The target was a LysR family transcriptional regulator from Bacteroidota, possibly a single domain of it.

Target sequence (residues cited without a prefix): MFDFRLKVFDTVAKRLNFTKAANELNITQPAVTKHIKEIELNFNIKLFERNGTKIKLTKAGEILLKYTEEILVMSQMC

Starting antibody Fv (heavy chain H:, light chain L:, each numbered sequentially): VH: QVQLQQSGSELVRPGASVKLSCKASGYTFTDYYMHWVKQRPGQGLEWIGTIDPGLDIAYYDEKFKNKATLTVDTSSSTAFMQLSSLTSEDSAVYFCTRMSGPSQESLDIDYWGQGTLVTVSA VL: QAVVTQESALTTSPGETVTLTCRSSTGAITTSDNVNWVQEKPDHFFTGLIGDINNRFPGVPARFSGSLIGHKAALTITGAQTEDESVYFCALITLTNSVFGGGTKLTVL

Computed backbone of the complex, before any changes:
Amino acid sequence: MFDFRLKVFDTVAKRLNFTKAANELNITQPAVTKHIKEIELNFNIKLFERNGTKIKLTKAGEILLKYTEEILVMSQMC
Amino acid sequence: QVQLQQSGSELVRPGASVKLSCKASGYTFTDYYMHWVKQRPGQGLEWIGTIDPGLDIAYYDEKFKNKATLTVDTSSSTAFMQLSSLTSEDSAVYFCTRMSGPSQESLDIDYWGQGTLVTVSA
Amino acid sequence: QAVVTQESALTTSPGETVTLTCRSSTGAITTSDNVNWVQEKPDHFFTGLIGDINNRFPGVPARFSGSLIGHKAALTITGAQTEDESVYFCALITLTNSVFGGGTKLTVL
């Protein structure tokens, strides 16, 4: 799990905004959505809830965010 | 309307612990994050950490990870910060401030508590 | 970790327009960043002014505006008043990390 999809999740979660994350990562918003969906399918979890333009982290999403920086630092060390 | 009422000043000895409180009113406590910020005299502001009161999940700046513990009591709409192993470097004014989210579109800090002075003295 | 830099002090006069700036050590501040501006009045009285770069909070006078100028965030006071003499902090906000600038002392003479 030391890949770009985790970086995408981290960026979306810290901004609580898919469009801001896409701009930060210099990729399209549909690509951001696709990467998040791949994580969710792979682990059979929901990381975000959407209601119109509004997004919120789920409990699983906040837990993953808490540990994401440690995971990303470890991947950079390899 | 929105108010963050912080506990009174503390005079404590080195090595002790202190627990500061921040009572929220005028809004739904679990709809917003709570930030904690440190200000020493003549110095800027340092972010300590942020807590989601609805999930009881806290995020900390690395410098405060072994210093501060953030908790909440949702039944009283009160956020707490415990500072442990106090030293003179912990003498400061500590603020709680409300951050929009998790139910909001942006992550903004709008309302501030009045601050709690902590003085660590031998 | 980002370092956020502000002018240490600025002086203006009543009725003048003054612009305070906010720069990040990690690069240009863009619309992807969440910049807040906070006013500190005497006795540690903090009030939020601007959220998300340019969104004025309710009750904040219209003379305060936020923007991006080049690679920096900016707080502009159009027609400064004597009561605007304060310390102004900018902050880069994320859910898991917020970084405050050193603050700008604004003097209105």
């Amino acid at each position: 799990m030391f890949d770009f999809r985790l970086k995408v999740f981290d960026t979306v979660a810290k901004r609580l905004n898919f469009t801001k994350a896409a701009n930060e990562l210099n990729i399209t918003q549909p690509a951001v959505t696709k990467h998040i969906k791949e994580i969710e399918l792979n682990f059979n979890i929901k990381l975000f809830e959407r209601n119109g333009t509004k997004i919120k982290l789920t409990k699983a999403g906040e837990i993953l965010l808490k540990y994401t920086e440690e995971i990303l630092v470890m991947s950079q060390m390899c | 309307q929105v108010q963050l009422q912080q506990s009174g000043s503390e005079l404590v000895r080195p090595g002790a612990s202190v627990k500061l409180s921040c009572k929220a009113s005028g809004y739904t406590f679990t709809d917003y994050y709570m930030h904690w910020v440190k200000q020493r005299p003549g110095q800027g502001l340092e972010w300590i950490g942020t807590i989601d009161p609805g999930l009881d999940i806290a995020y900390y700046d690395e410098k405060f990870k072994n210093k501060a513990t953030l908790t909440v009591d949702t039944s009283s709409s009160t956020a707490f910060m415990q500072l442990s192993s106090l030293t003179s470097e912990d003498s400061a004014v500590y603020f709680c401030t409300r951050m929009s989210g998790p139910s909001q579109e942006s992550l903004d800090i709008d309302y501030w508590g009045q601050g709690t002075l902590v003085t660590v003295s031998a | 970790q980002a370092v956020v830099t502000q002018e240490s002090a600025l002086t203006t006069s009543p009725g003048e327009t003054v612009t305070l700036t906010c720069r990040s050590s990690t690069g240009a501040i863009t619309t992807s960043d969440n910049v807040n501006w906070v006013q500190e009045k005497p006795d540690h009285f903090f009030t939020g002014l601007i959220g998300d770069i340019n969104n004025r909070f309710p009750g904040v006078p219209a003379r305060f505006s936020g923007s991006l100028i080049g690679h920096k965030a900016a707080l502009t006071i159009t027609g400064a008043q004597t009561e605007d003499e304060s310390v102004y902090f900018c902050a880069l906000i994320t859910l898991t990390n917020s970084v405050f600038g050193g603050g700008t002392k604004l003097t209105v003479l």

All structures and binding outcomes here are computed predictions, with no affinity measurements behind them.

## Trial 1

L:S32P replaced a CDR-L1 serine that hydrogen-bonded to the K20 backbone and packed against E24. The substitution was predicted to be neutral, and the starting design remained the current lead. Proline packed against N23 and E24, and its backbone hydrogen-bonded to R15, which may have offset the loss of the hydroxyl.

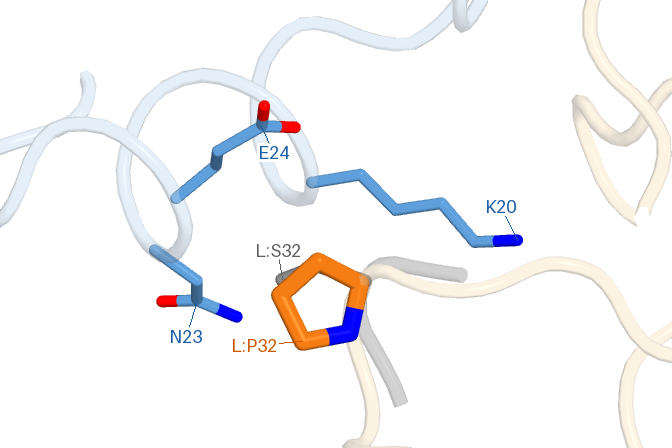
L:S32P beside K20, N23 and E24, with the old side chain gray, the new one orange and target residues blue. Only one of the repeated predictions is pictured each time, with dashes for its possible hydrogen bonds; only those that persist from model to model count as bonds in the text.

## Trial 2

In CDR-H3, H:S103T altered a serine that only grazed K54. Predicted affinity was essentially unchanged, and the substitution was not kept. Threonine made the same marginal contact, so its extra methyl group apparently found little to pack against.

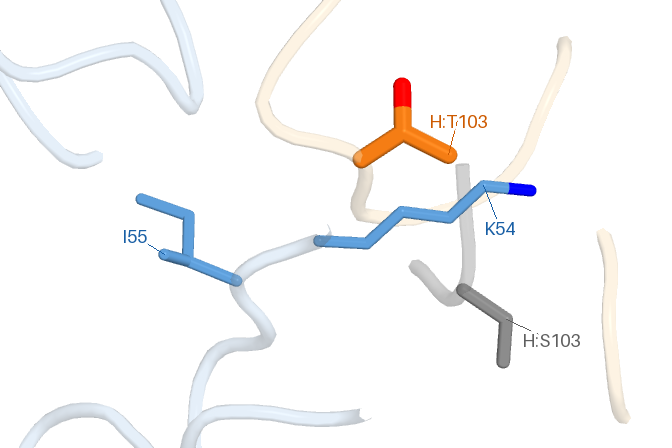
H:S103T near K54 and I55, with the earlier binder superposed on the new pose.

## Trial 3

H:D52N neutralized a CDR-H2 aspartate that lay against the similarly charged E62. The variant was superior by the score and became the current lead. Asparagine kept the packing and hydrogen-bonded to E62, while H:Y33 gained contact with E62 and L:S32 a hydrogen bond to E24. An amide of nearly the same size probably helped by turning a repulsive partner into a hydrogen-bond donor.

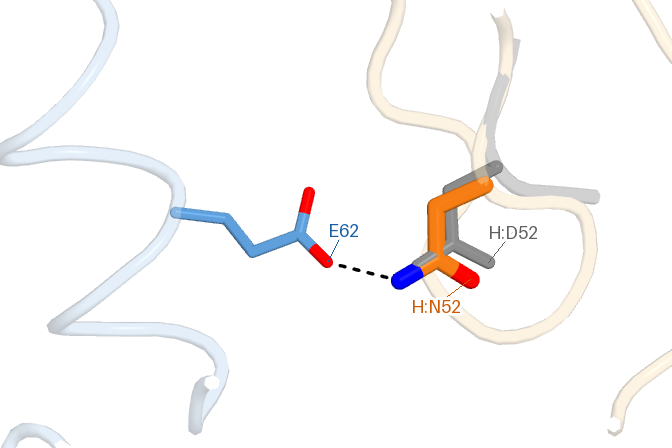
H:D52N next to E62.

## Trial 4

H:P102Q, L:D52I and L:T96R were combined. The CDR-H3 proline had lightly touched K54 and K56, the CDR-L2 aspartate had formed a salt bridge with K20, and the CDR-L3 threonine had packed against L65 and E69. Predicted affinity was far lower, and the set was discarded. No reliable pose emerged. Loss of the salt bridge, a more flexible CDR-H3 and crowding by arginine were all plausible causes that could not be separated.

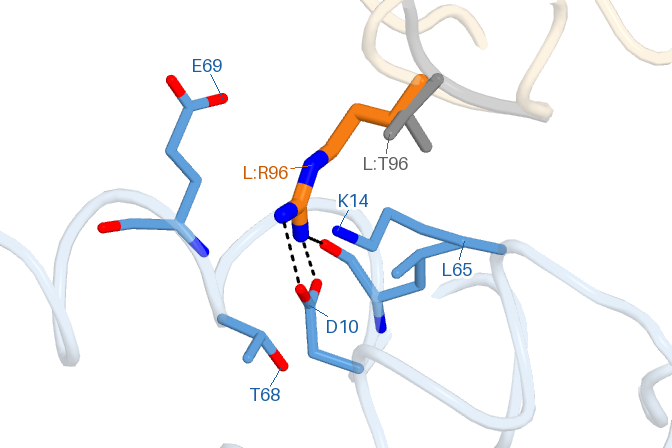
L:T96R among D10, K14, L65, T68 and E69.

## Trial 5

L:L95Y enlarged a CDR-L3 leucine that packed against K14 and shared a backbone-to-backbone hydrogen bond with it. This was predicted to be deleterious and was not retained. The pose shifted, and tyrosine instead contacted L16, L57 and E62, hydrogen-bonding to the L57 backbone. H:N52 lost its packing on E62, and hydrogen bonds from H:Y59 to the E62 backbone and L:S32 to E24 disappeared. The ring's new contacts seemingly did not repay leaving K14.

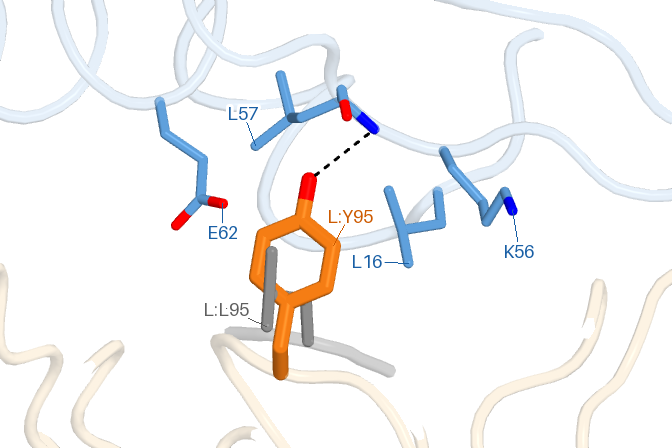
L:L95Y with L16, K56, L57 and E62, the earlier binder superposed on the new pose.

## Trial 6

H:E105Q, L:S32I and L:N97H were introduced together. The backbone of the CDR-H3 glutamate had hydrogen-bonded to N17. The serine had bonded to R15 through its backbone and had both bonded to and packed against E24, while the CDR-L3 asparagine had no stable target contact. Predicted affinity was higher, and all three entered the current lead.

Glutamine lay along the strand residues K54, I55 and K56. Isoleucine kept the backbone bond and packed against R15, N23 and E24, whereas histidine made no stable contact. L:D33 gained a salt bridge with R15 and no longer sat close to the like-charged E24. L:T96 picked up K14, although H:Y59 lost its bond to the E62 backbone. Broader packing and better charge pairing probably contributed, but no single substitution could be credited.

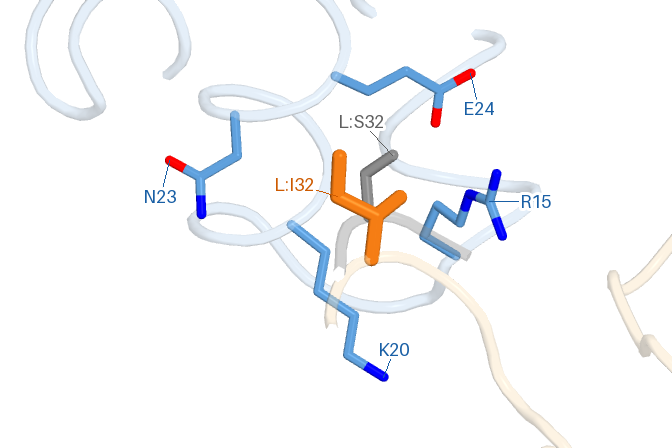
L:S32I amid R15, K20, N23 and E24.

## Trial 7

This trial combined H:I57L, H:L107F and L:D33T. The CDR-H2 isoleucine had packed against E62, I63 and K66, the CDR-H3 leucine against R15 and L16, and the CDR-L1 aspartate had paired with R15. The variant was markedly inferior by the score and was set aside.

H:L57 no longer reached K66, H:F107 exchanged R15 for K14, and L:T33 had no stable contact. L:I32 moved its packing from R15 to K20, H:Q105 lost I55, and L:L95 gained L65 but lost its backbone bond to K14. The loss of the salt bridge and packing around R15 was a likely shared cause.

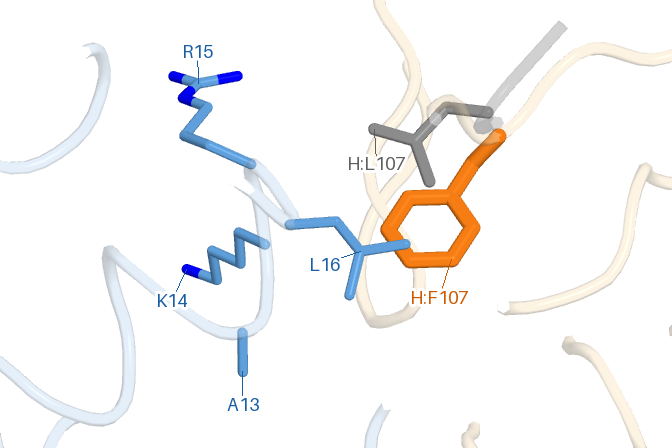
H:L107F beside A13, K14, R15 and L16.

## Trial 8

H:G101Y placed an aromatic ring on a CDR-H3 glycine that had no stable target contact. The substitution was predicted to be strongly deleterious and was dropped. The complex could not be modelled with confidence. Glycine may have permitted a backbone conformation the loop needed, or occupied a space too tight for a ring.

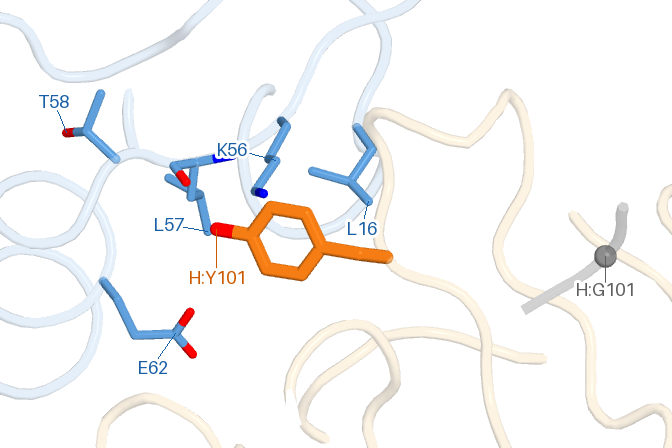
H:G101Y near L16, K56, L57, T58 and E62, with the variant superposed on the earlier design's pose.

## Trial 9

H:Y59F, L:T31S and L:L95I were tested jointly. The CDR-H2 tyrosine had hydrogen-bonded to E62 and packed against L65 and K66, the CDR-L1 threonine had brushed K20, and the leucine had held K14 through packing and a backbone bond. Predicted affinity was lower, so the current lead stood.

Phenylalanine kept the packing but lacked the hydroxyl for E62, and serine still only brushed K20. L:I95 contacted L16 instead of K14, while L:I32 traded N23 for K20. Departure from K14 echoed trial 5 and may have mattered again, although its effect was not isolated.

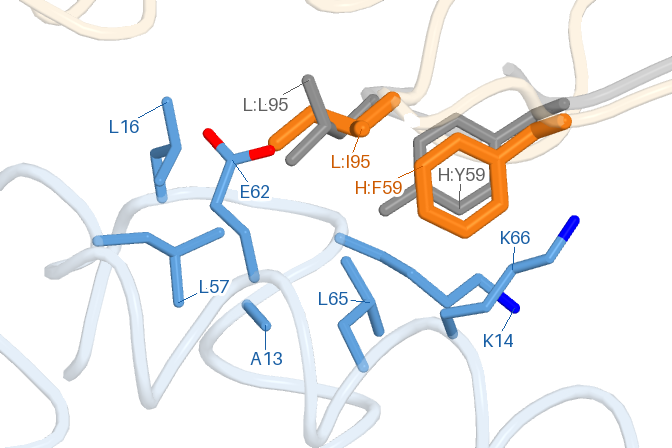
L:L95I and H:Y59F with K14, L16, E62, L65 and K66.

## Trial 10

L:T94D introduced a negative charge at a CDR-L3 threonine that packed against K14. The variant was inferior by the score and was not adopted. Aspartate still touched K14 but formed no salt bridge. L:I32 lost its packing on R15, while H:Q104 gained contact with K54. The carboxylate may have paid a desolvation cost without pairing with the lysine.

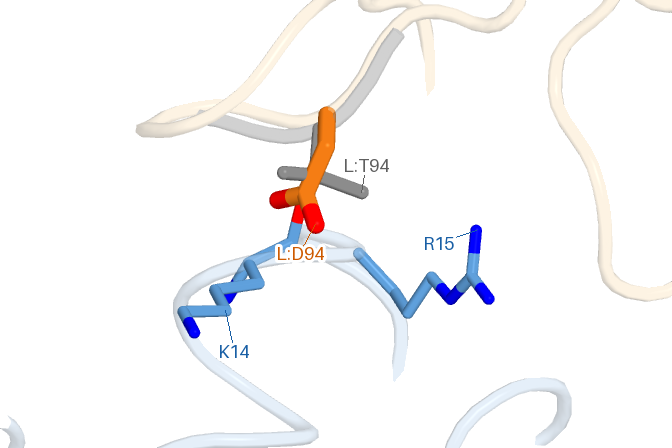
L:T94D beside K14 and R15.

## Trial 11

L:T96D replaced a nearby threonine, which packed against K14 and L65. It was predicted to be deleterious, leaving the current lead unchanged. Aspartate retained K14, lost L65 and came close to E69. Exchanging a hydrophobic contact for repulsion between carboxylates was the likely reason.

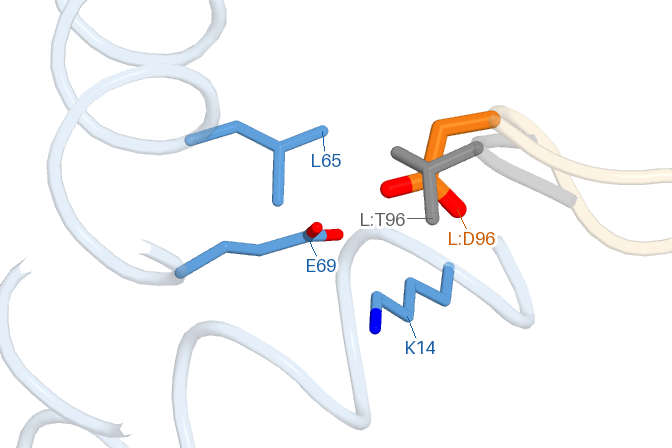
L:T96D among K14, L65 and E69.

## Trial 12

H:L55V, L:D52N and L:L95F were made together. The CDR-H2 leucine had packed against K59 and E62, the aspartate had formed the K20 salt bridge, and L:L95 had packed against and backbone-bonded to K14. The combination was far inferior by the score and was discarded. With no dependable pose, the cause remained unresolved. The variant lacked the charge opposite K20, as in trial 4, and carried a ring at L:95, as in trial 5.

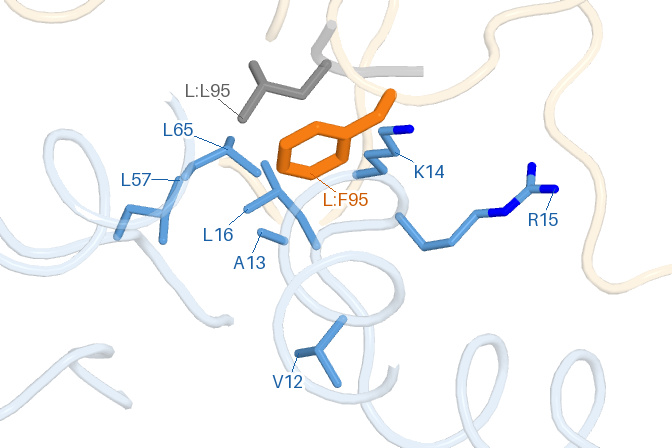
L:L95F near A13, K14, L16, L57 and L65, with the variant superposed on the earlier design's pose.

## Trial 13

L:I32Y exchanged the isoleucine that packed against R15, N23 and E24 and bonded to R15 through its backbone. Predicted affinity was much lower, and isoleucine was kept. Tyrosine touched only K20 and N23. The ring was probably too large for the space between R15 and E24, which had accommodated serine, proline and isoleucine.

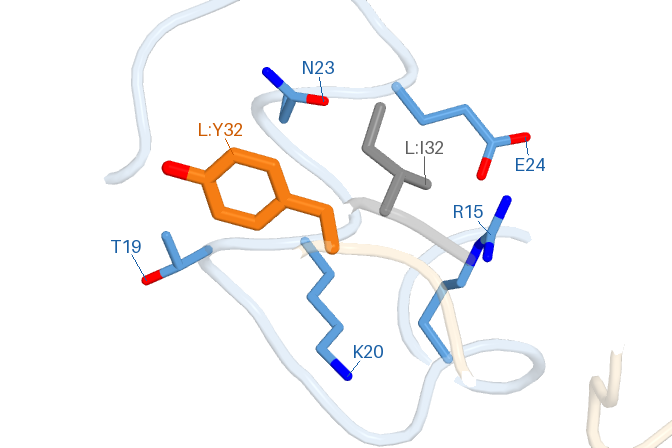
L:I32Y with R15, T19, K20, N23 and E24.

## Trial 14

H:Y59W, H:Q104W and H:L107W added three tryptophans. The tyrosine had engaged E62, L65 and K66, the CDR-H3 glutamine had no stable contact, and the leucine had packed against R15 and L16. The set was predicted to be strongly deleterious and was not carried forward. No trustworthy pose was obtained. The added bulk may have obstructed the fit, but no one position could be blamed.

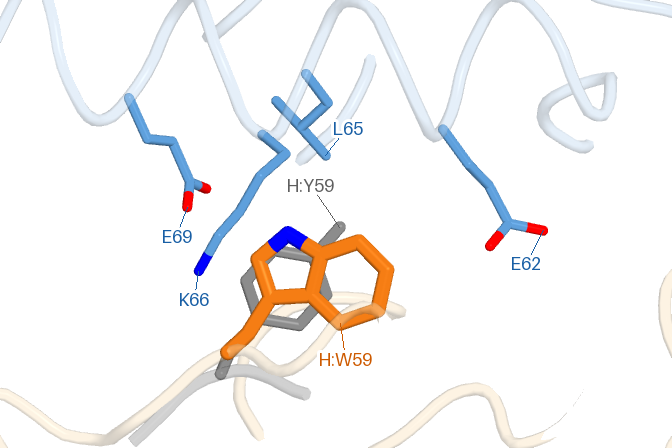
H:Y59W beside E62, L65, K66 and E69.

## Trial 15

L:I32D put a carboxylate in place of the isoleucine lying against R15, N23 and E24. By the score it was greatly inferior, and the current lead was retained. The pose was too uncertain to assign contacts. Repulsion from E24 and lost nonpolar packing could have outweighed any attraction to R15 or K20.

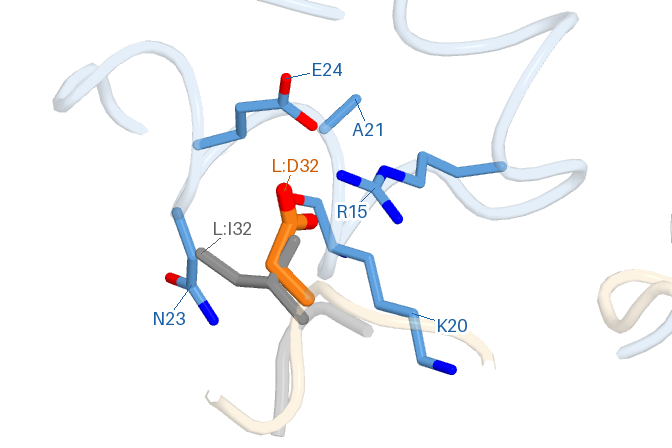
L:I32D near R15, K20, N23 and E24, with the variant superposed on the earlier design's pose.

## Trial 16

H:M99F changed a CDR-H3 methionine with no stable target contact. The substitution was predicted to be beneficial and joined the current lead. Phenylalanine did not engage the target either. L:L95 gained packing on A13, while H:N52 lost its packing on E62 and H:Y59 its hydrogen bond to that residue. These contacts did not explain the gain, which might have reflected better support of the loops within the antibody.

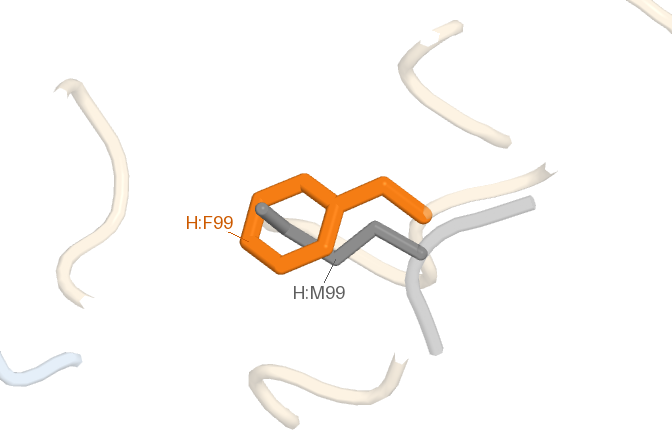
H:M99F, with no target residue close enough to be drawn.

## Trial 17

L:I32Y was tested again, now alongside H:F99, with the isoleucine still packed against R15, N23 and E24 and backbone-bonded to R15. Predicted affinity was far lower, and the substitution was rejected. Tyrosine again reached only K20 and N23, and H:Y33 gained packing on E62. The repeated result supported a local size limit at L:32.

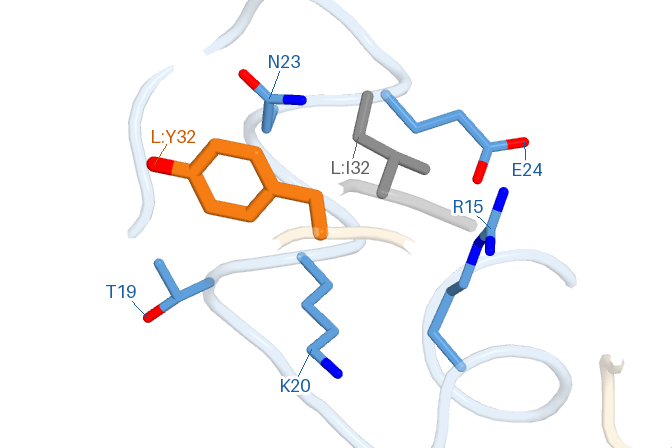
L:I32Y among R15, T19, K20, N23 and E24.

## Final design and target preferences

The best design was the trial 16 variant, carrying H:D52N, H:M99F, H:E105Q, L:S32I and L:N97H. Its predicted affinity was far higher than that of the starting design, and its interface was modelled with confidence.

Final sequences: VH: QVQLQQSGSELVRPGASVKLSCKASGYTFTDYYMHWVKQRPGQGLEWIGTINPGLDIAYYDEKFKNKATLTVDTSSSTAFMQLSSLTSEDSAVYFCTRFSGPSQQSLDIDYWGQGTLVTVSA VL: QAVVTQESALTTSPGETVTLTCRSSTGAITTIDNVNWVQEKPDHFFTGLIGDINNRFPGVPARFSGSLIGHKAALTITGAQTEDESVYFCALITLTHSVFGGGTKLTVL

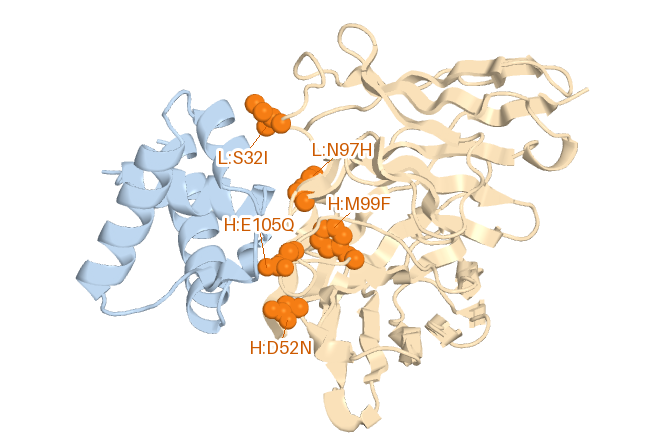
The final complex, with the target pale blue, the binder pale orange and side chains that differ from the start as orange spheres.

On the helix bearing E62, the predictions favored neutral hydrogen-bond donors, with H:N52 and H:Y33 both bonding to that glutamate. H:L55, H:I57 and H:Y59 supplied packing from K59 to E69, and the H:A58 backbone bonded to K66. Along the neighboring strand, H:Q105 lay against K54 to K56 and H:P102 against L57.

From A13 to E24, the predictions favored modestly sized, uncharged side chains: L:L95 on A13 and K14 with its backbone bond intact, L:T94 on K14, L:T96 on nearby L65, H:L107 on R15 and L16, and L:I32 between R15 and E24. The best design also kept the salt bridges from L:D33 to R15 and L:D52 to K20, although neither was tested alone. Away from direct contact, glycine was favored over tyrosine at H:101, and phenylalanine over methionine at H:99.

The predictions argued against carboxylates close to E24, E62 or E69, against aspartate at L:94 despite the adjacent lysine, and against bulky aromatic rings at L:32 and L:95.